Q: The target is a bacterial response regulatory domain-containing protein: MASRSVRRKVLVVEDDEMLQELYRQLLEMLGYDSVVLGRAEEAIQALSTEAVDGVILDLVVPRETGLPVHEWIAQNRPELLRKTILASGDFTHPEIRSFTARHDVPKLVKPFGLADLSDILARLFGGPADPPGA

The starting design is an 80-residue minibinder: HRRRRRRRRRRRRRRLRLTRRQFRIALRILRFLESKLRKYERIRRRGGDDDEETEEKIRRLRAYIEVFREFLEENREDGD

This is the structural model for those sequences.
């Protein structure tokens, strides 16, 4: 398959198995490859060893899951910060506010729909695959 | 006018651009979420326990179900 490397890959950190499946289906529908992981440690390992085009940090359990990954990205892969989306139902939570005060990252307010996810991914990546000539 | 609330109007316009496949996938996602919600509601009812994890899952499921229900309802109105 000559165009297999064309689909962008998005890493998602989400600890709820039901919501993990939601992310997999939404990203597949939108034309993205995905790696969906439930633990910060797994996500950091994946980011250390694999190329990904973007990251979604689902902050349902902010202290344990998403924020440690965000901090690691800021320190080790700062080029990904503009391609790292924070998803939260409460951006006023003290730990989330502390991080977003230090880093200007795209935000996705939960609950979100297909259009919300499609719009933010399109803005960050220009679409699910590189156009011809990339 | 009630129909011209910013939030509802914006969602209506965006959904007119989805494929039939995307609509059917959204419907399957909604049914999956609803099935999981019924499961957790039964667990809460039968256990009688103050289980914060179960309450959190119910709250999350209800929030996403509402989003997908509104999306599908609006597309059904314009499904011609």
């Amino acid at each position: 398959m000559a165009s297999r490397s064309v689909r962008r890959k998005v890493l998602v950190v989400e600890d709820d198995e039901m919501l993990q499946e939601l992310y997999r289906q939404l990203l597949e529908m939108l034309g993205y490859d995905s790696v969906v992981l439930g633990r910060a440690e797994e996500a950091i390992q994946a980011l250390s060893t694999e190329a990904v085009d973007g990251v979604i940090l689902d902050l349902v359990v902010p202290r344990e899951t998403g924020l440690p990954v965000h901090e690691w990205i800021a320190q080790n892969r700062p080029e990904l910060l503009r391609k790292t989306i924070l998803a939260s139902g409460d951006f006023t939570h003290p730990e989330i506010r502390s991080f977003t005060a230090r880093h200007d990252v795209p935000k996705l307010v939960k609950p979100f729909g297909l259009a919300d996810l499609s719009d933010i991914l399109a803005r960050l990546f220009g679409g699910p695959a590189d156009p011809p000539g990339a | 006018h009630r129909r011209r609330r910013r939030r509802r109007r914006r969602r209506r316009r965006r959904r007119l651009r989805l494929t039939r496949r995307q609509f059917r996938i959204a419907l399957r996602i909604l049914r999956f979420l609803e099935s999981k919600l019924r499961k957790y509601e039964r667990i809460r009812r039968r256990g009688g326990d103050d289980d914060e994890e179960t309450e959190e899952k119910i709250r999350r499921l209800r929030a996403y179900i509402e989003v997908f229900r509104e999306f599908l309802e609006e597309n059904r109105e314009d499904g011609d």

How does it sit?

A: Every structure and binding effect here is computed; no binder has been made or tested. Binder helix 2 lies along target M18, E21, Q25, L26 and M29. From helix 3, binder Y64 nestles among target L19, L22, P111 and F112, binder F68 meets target L22 and L26, and binder K57 and R60 form salt bridges with target D16. This is the initial working design, against which mutations are compared.

Q: Round 1 makes K36S and R60Q. K36 touches target M18, and R60 pairs with target D16. True or false: the variant would outperform the working design.

A: False, a tie is predicted. S36 still reaches target M18, while Q60 only grazes target D16. The salt bridge may be dispensable, or offset by new contacts such as a hydrogen bond from binder R21 to the target M29 backbone.

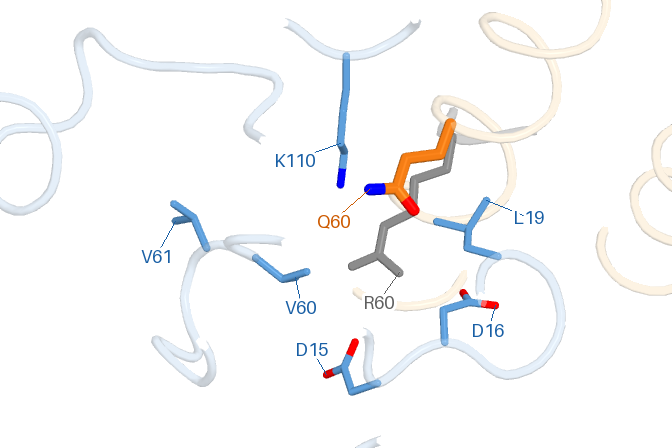
R60Q near target D16, L19 and K110, with the old side chain gray, the new one orange and target residues blue. Throughout, dashed lines are the polar contacts of just the one model drawn; the description keeps to bonds found in a majority of the models.

Q: Round 2 puts Y64E and F68I into helix 3, replacing the rings that share target L22. Does that weaken the interaction?

A: Yes, predicted binding is far weaker, with no reliable placement of the binder. Burying a charge in this hydrophobic patch is probably costly, though either mutation could contribute.

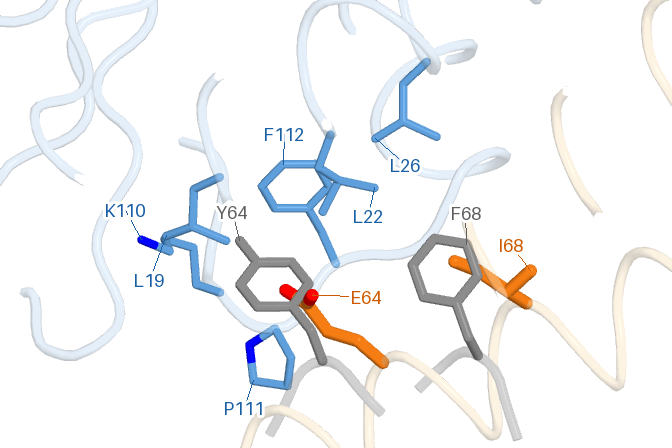
Y64E and F68I beside target L19, L22, L26, P111 and F112.

Q: Round 3 combines K36P, E56K and Y64R. K36 touches target M18, E56 has no steady partner, and Y64 sits by target P111. Does binding improve?

A: No, predicted binding declines sharply, and the docking is uncertain. Proline may disrupt helix 2, and arginine probably suits the nonpolar site poorly.

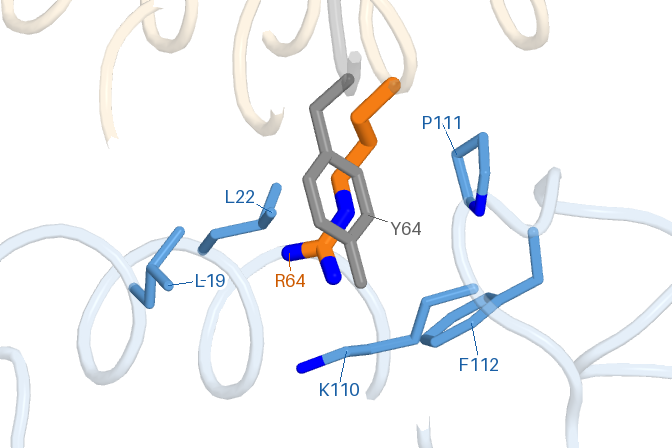
Y64R near target L19, L22, P111 and F112.

Q: Round 4 tries R12L, in a loop without steady target contact, and I25Q, where isoleucine touches target M29. Does it bind more tightly?

A: Yes, it is predicted to, and it becomes the working design. Binder Q25 still rests against target M29 and L12 finds no partner, so the contacts don't explain the gain.

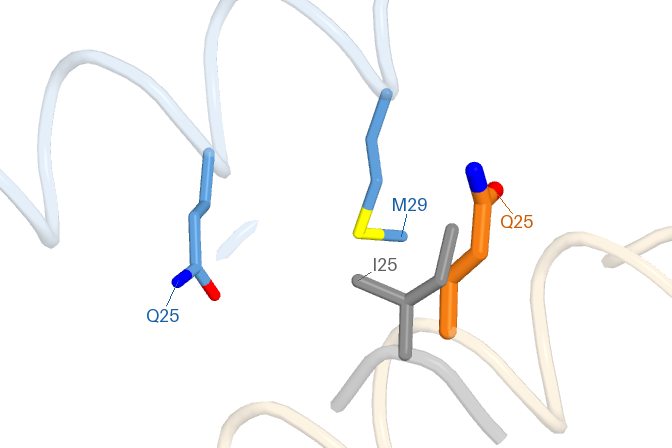
Binder mutation I25Q beside target Q25 and M29.

Q: Round 5 makes L18F and F68Y. L18 grazes target L114, and F68 meets target L22 and L26. True or false: this would beat the working design.

A: False, they are expected to tie, so neither mutation stays. F18 has no steady contact. Y68 trades the old partners for target G113 and backbone hydrogen bonds to target F112 and L114, perhaps an even exchange.

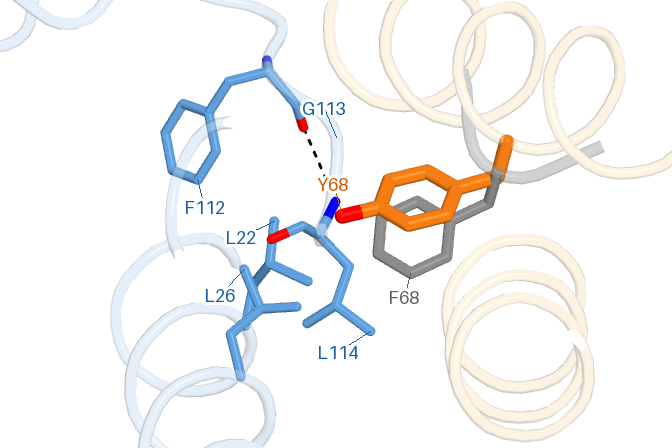
F68Y among target L22, L26, F112, G113 and L114.

Q: Round 6 brings F32V, L61Y and Y64W. F32 touches target E21, L61 touches target M18, and Y64 occupies the site by target L19. Is the interaction weakened?

A: Yes, in the prediction it is. V32 shifts to target M18, and Y61 adds a hydrogen bond to target D16. W64 keeps target L22, P111 and F112 but loses L19. Two bulkier neighbours may fit less well, though no single mutation can be blamed.

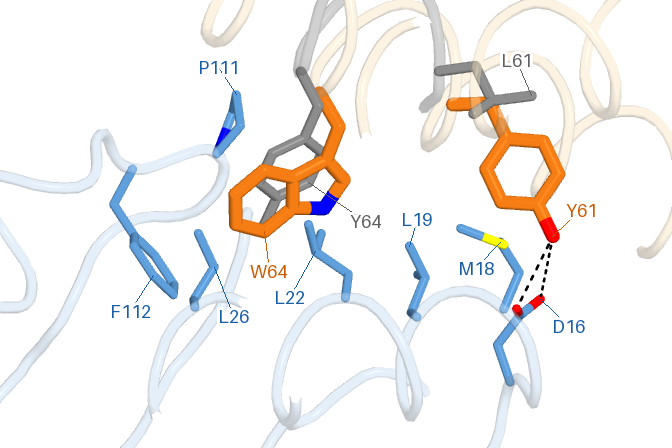
Y64W and L61Y near target D16, M18, L19, L22 and P111.

Q: Round 7 pairs K57R, at a salt bridge to target D16, with F68K, beside target L22 and L26. Is binding improved?

A: No, computed binding falls steeply, leaving no trustworthy pose. Arginine preserves the charge at 57, so lysine against the leucines is the likelier cause.

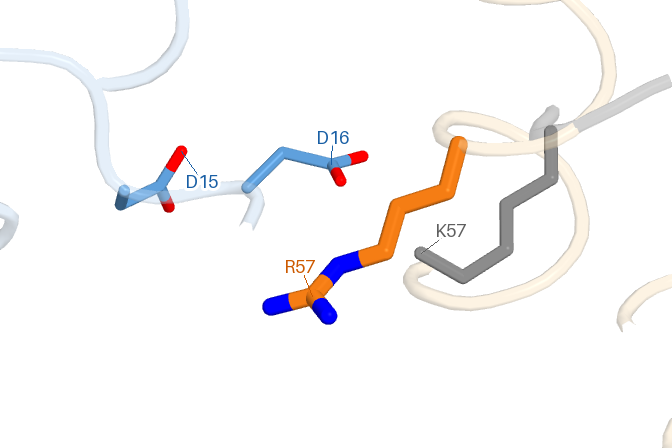
K57R beside target D15 and D16.

Q: Round 8 tests Q22V and F68T. Q22 brushes target M29, and F68 covers target L22 and L26. Is binding tighter?

A: No, it is predicted to be weaker. T68 has no steady contact, V22 only skims target L114, and the binder shifts, losing the contacts of its K36 and F71. Threonine is probably too short to replace the ring.

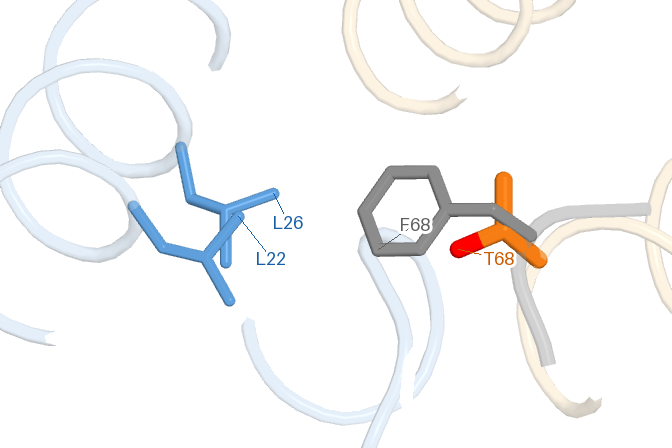
F68T near target L22 and L26.

Q: Round 9 makes K36A, Y64L and F71I, whose old residues touch target M18, the patch around target P111, and target L114 respectively. True or false: the variant would come out ahead.

A: False, it is predicted to fall far behind, with no dependable pose. Hydrophobicity alone may not suffice at 64, although the other mutations cloud that inference.

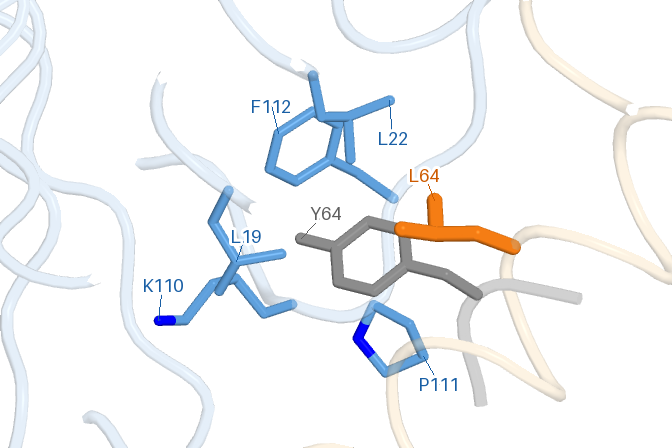
Y64L beside target L19, L22, P111 and F112.

Q: Round 10 tries L16M, at a loop position with no steady contact, and F32M, beside target E21. Do they weaken the interaction?

A: No, the modelled interaction tightens, and both join the working design. M32 keeps target E21, while binder M16 reaches target L114, A115 and S118. Its long, flexible side chain plausibly extends the interface.

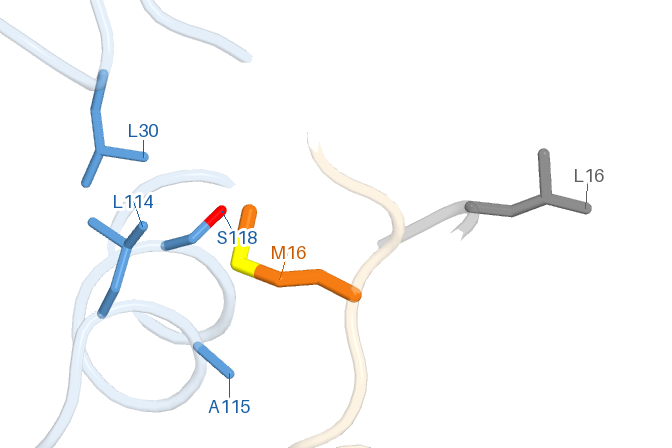
L16M near target L114, A115 and S118, with the old binder laid onto the new pose.

Q: Round 11 combines R60Q, L61A and E74I. R60 pairs with target D16, R60 and L61 both touch target M18, and E74 has no steady partner. Has binding improved?

A: Yes, predicted binding improves, and all three carry forward. Q60 hydrogen-bonds to target D16 and touches target M18 and L19. A61 retains target M18, and I74 makes no steady contact. Binder M32 gains target L22 and K36 forms a salt bridge with target E17, though binder M16 loses target S118. Smaller side chains may let the helices settle better, but R60Q was part of a tie earlier, so credit stays with the combination.

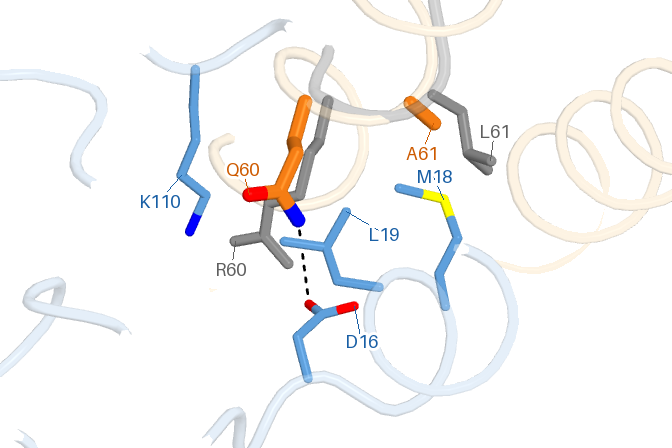
R60Q and L61A beside target D16, M18 and L19.

Q: Round 12 makes R13A, in a loop with no steady contact there, and Q22E, where glutamine hydrogen-bonds to the target M29 backbone. Does it bind more tightly?

A: No, predicted binding is essentially unchanged. A13 has no partner, and E22, unable to donate that bond, only brushes target M29. The bond apparently matters little.

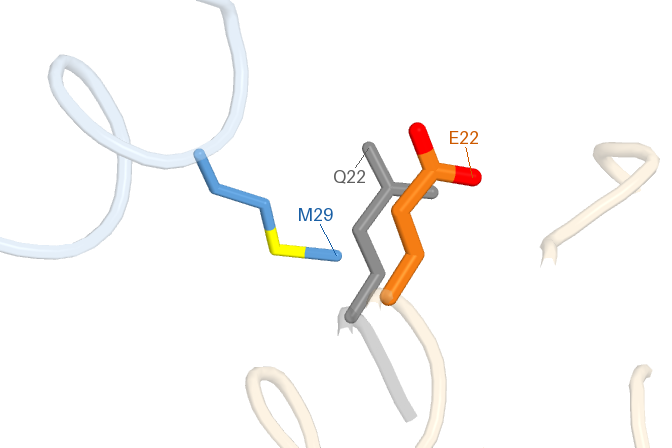
Q22E next to target M29.

Q: Round 13 pairs M32F with D49G. M32 touches target E21 and L22, while loop residue D49 has no steady contact. True or false: this would outperform the working design.

A: False, the prediction is a draw, and M32 stays. F32 touches target M18 and E21, and G49 finds no partner. Either large nonpolar residue seems acceptable at 32, which points to L16M behind round 10's gain.

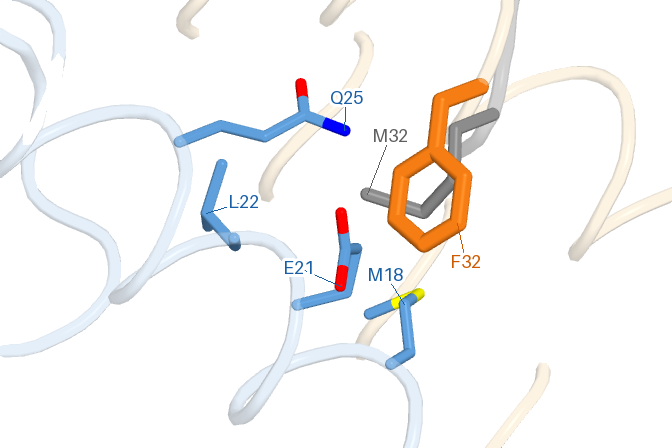
M32F among target M18, E21, L22 and Q25.

Q: Round 14 takes M32F, again beside target E21 and L22, with R21A, at a helix 2 position lacking steady contact. Does the interaction weaken?

A: No, the modelled interaction is essentially unaffected, and neither is kept. F32 again swaps target L22 for M18, and A21 has no partner, suggesting both positions are tolerant.

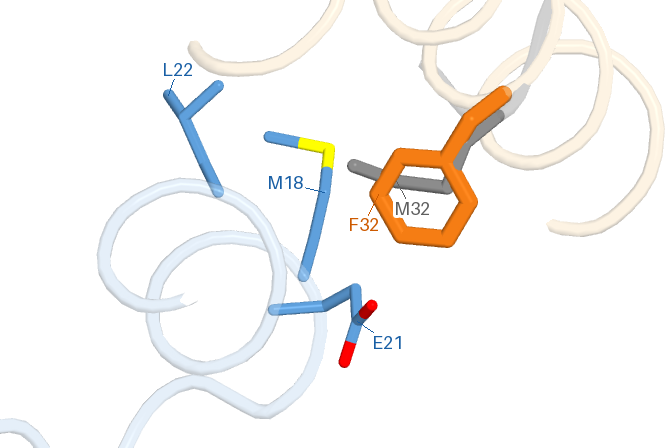
M32F beside target M18, E21 and L22.

Q: Round 15 makes A61K, Y64T and F68I, replacing the alanine against target M18 and both rings around target L22. Is binding better?

A: No, it is predicted to be much worse, and the binder has no convincing placement. Short, branched side chains probably leave the patch poorly covered, and lysine may crowd target M18.

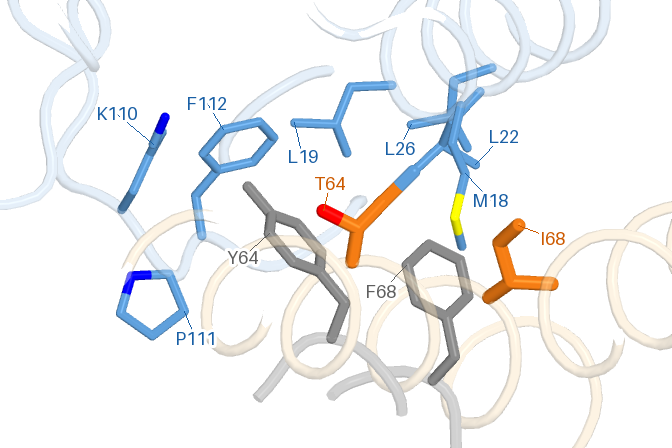
Y64T and F68I near target L19, L22, L26, P111 and F112.

Q: Round 16 tries L18F, Y64H and F71Y. L18 grazes target L114, F71 rests on it, and Y64 spans target L19, L22, P111 and F112. Is binding tighter?

A: No, predicted binding is weaker. F18 touches target L114, and Y71 hydrogen-bonds to the backbone of target L114 and A115. H64 keeps target L22 and P111 and bonds to the target F112 backbone, but loses target L19. Binder K57 also loses its salt bridge, and Q60 its packing. The added hydrogen bonds apparently cannot repay those losses.

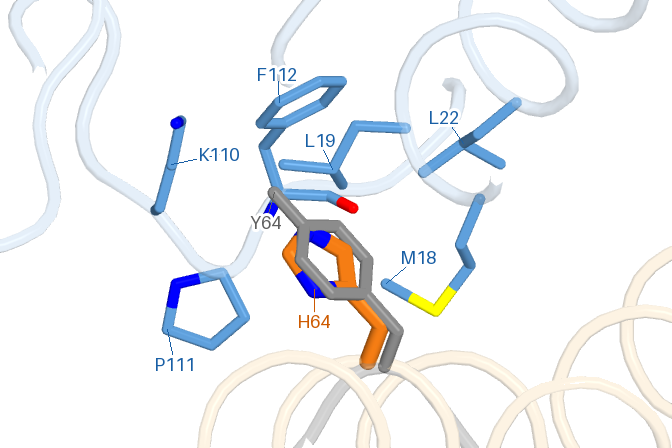
Y64H among target L19, L22, P111 and F112.

Q: Which design is best overall?

A: The one from round 11, carrying R12L, L16M, I25Q, F32M, R60Q, L61A and E74I. It is predicted to bind far better than the start, with a confidently modelled interface.

Its sequence is: HRRRRRRRRRRLRRRMRLTRRQFRQALRILRMLESKLRKYERIRRRGGDDDEETEEKIRQARAYIEVFREFLEINREDGD

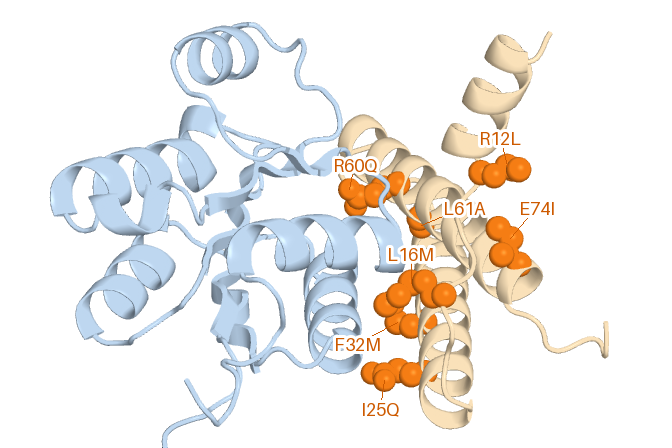
The final complex, with the target pale blue, the binder pale orange and side chains that differ from the start as orange spheres.

Q: What does this target want from a binder?

A: The predictions favor aromatic rings at the centre: tyrosine at binder position 64 against target L19, L22, P111 and F112, and phenylalanine, or perhaps tyrosine, at 68. Every variant replacing Y64 fares worse, less drastically with an aromatic substitute, though each carries other mutations too.

Around that core, they favor methionine at 16 beside target L114 and A115, methionine or phenylalanine at 32, and the combination including Q60 and A61 near target M18. The best design also retains binder I29 against target Q25 and L26, F71 against target L114, and K36 and K57 pairing with target E17 and D16.

Avoid charged or short side chains at 64 and 68, and probably proline within helix 2. Extra hydrogen bonds alone do not reliably improve predicted binding, so preserve the nonpolar fit first.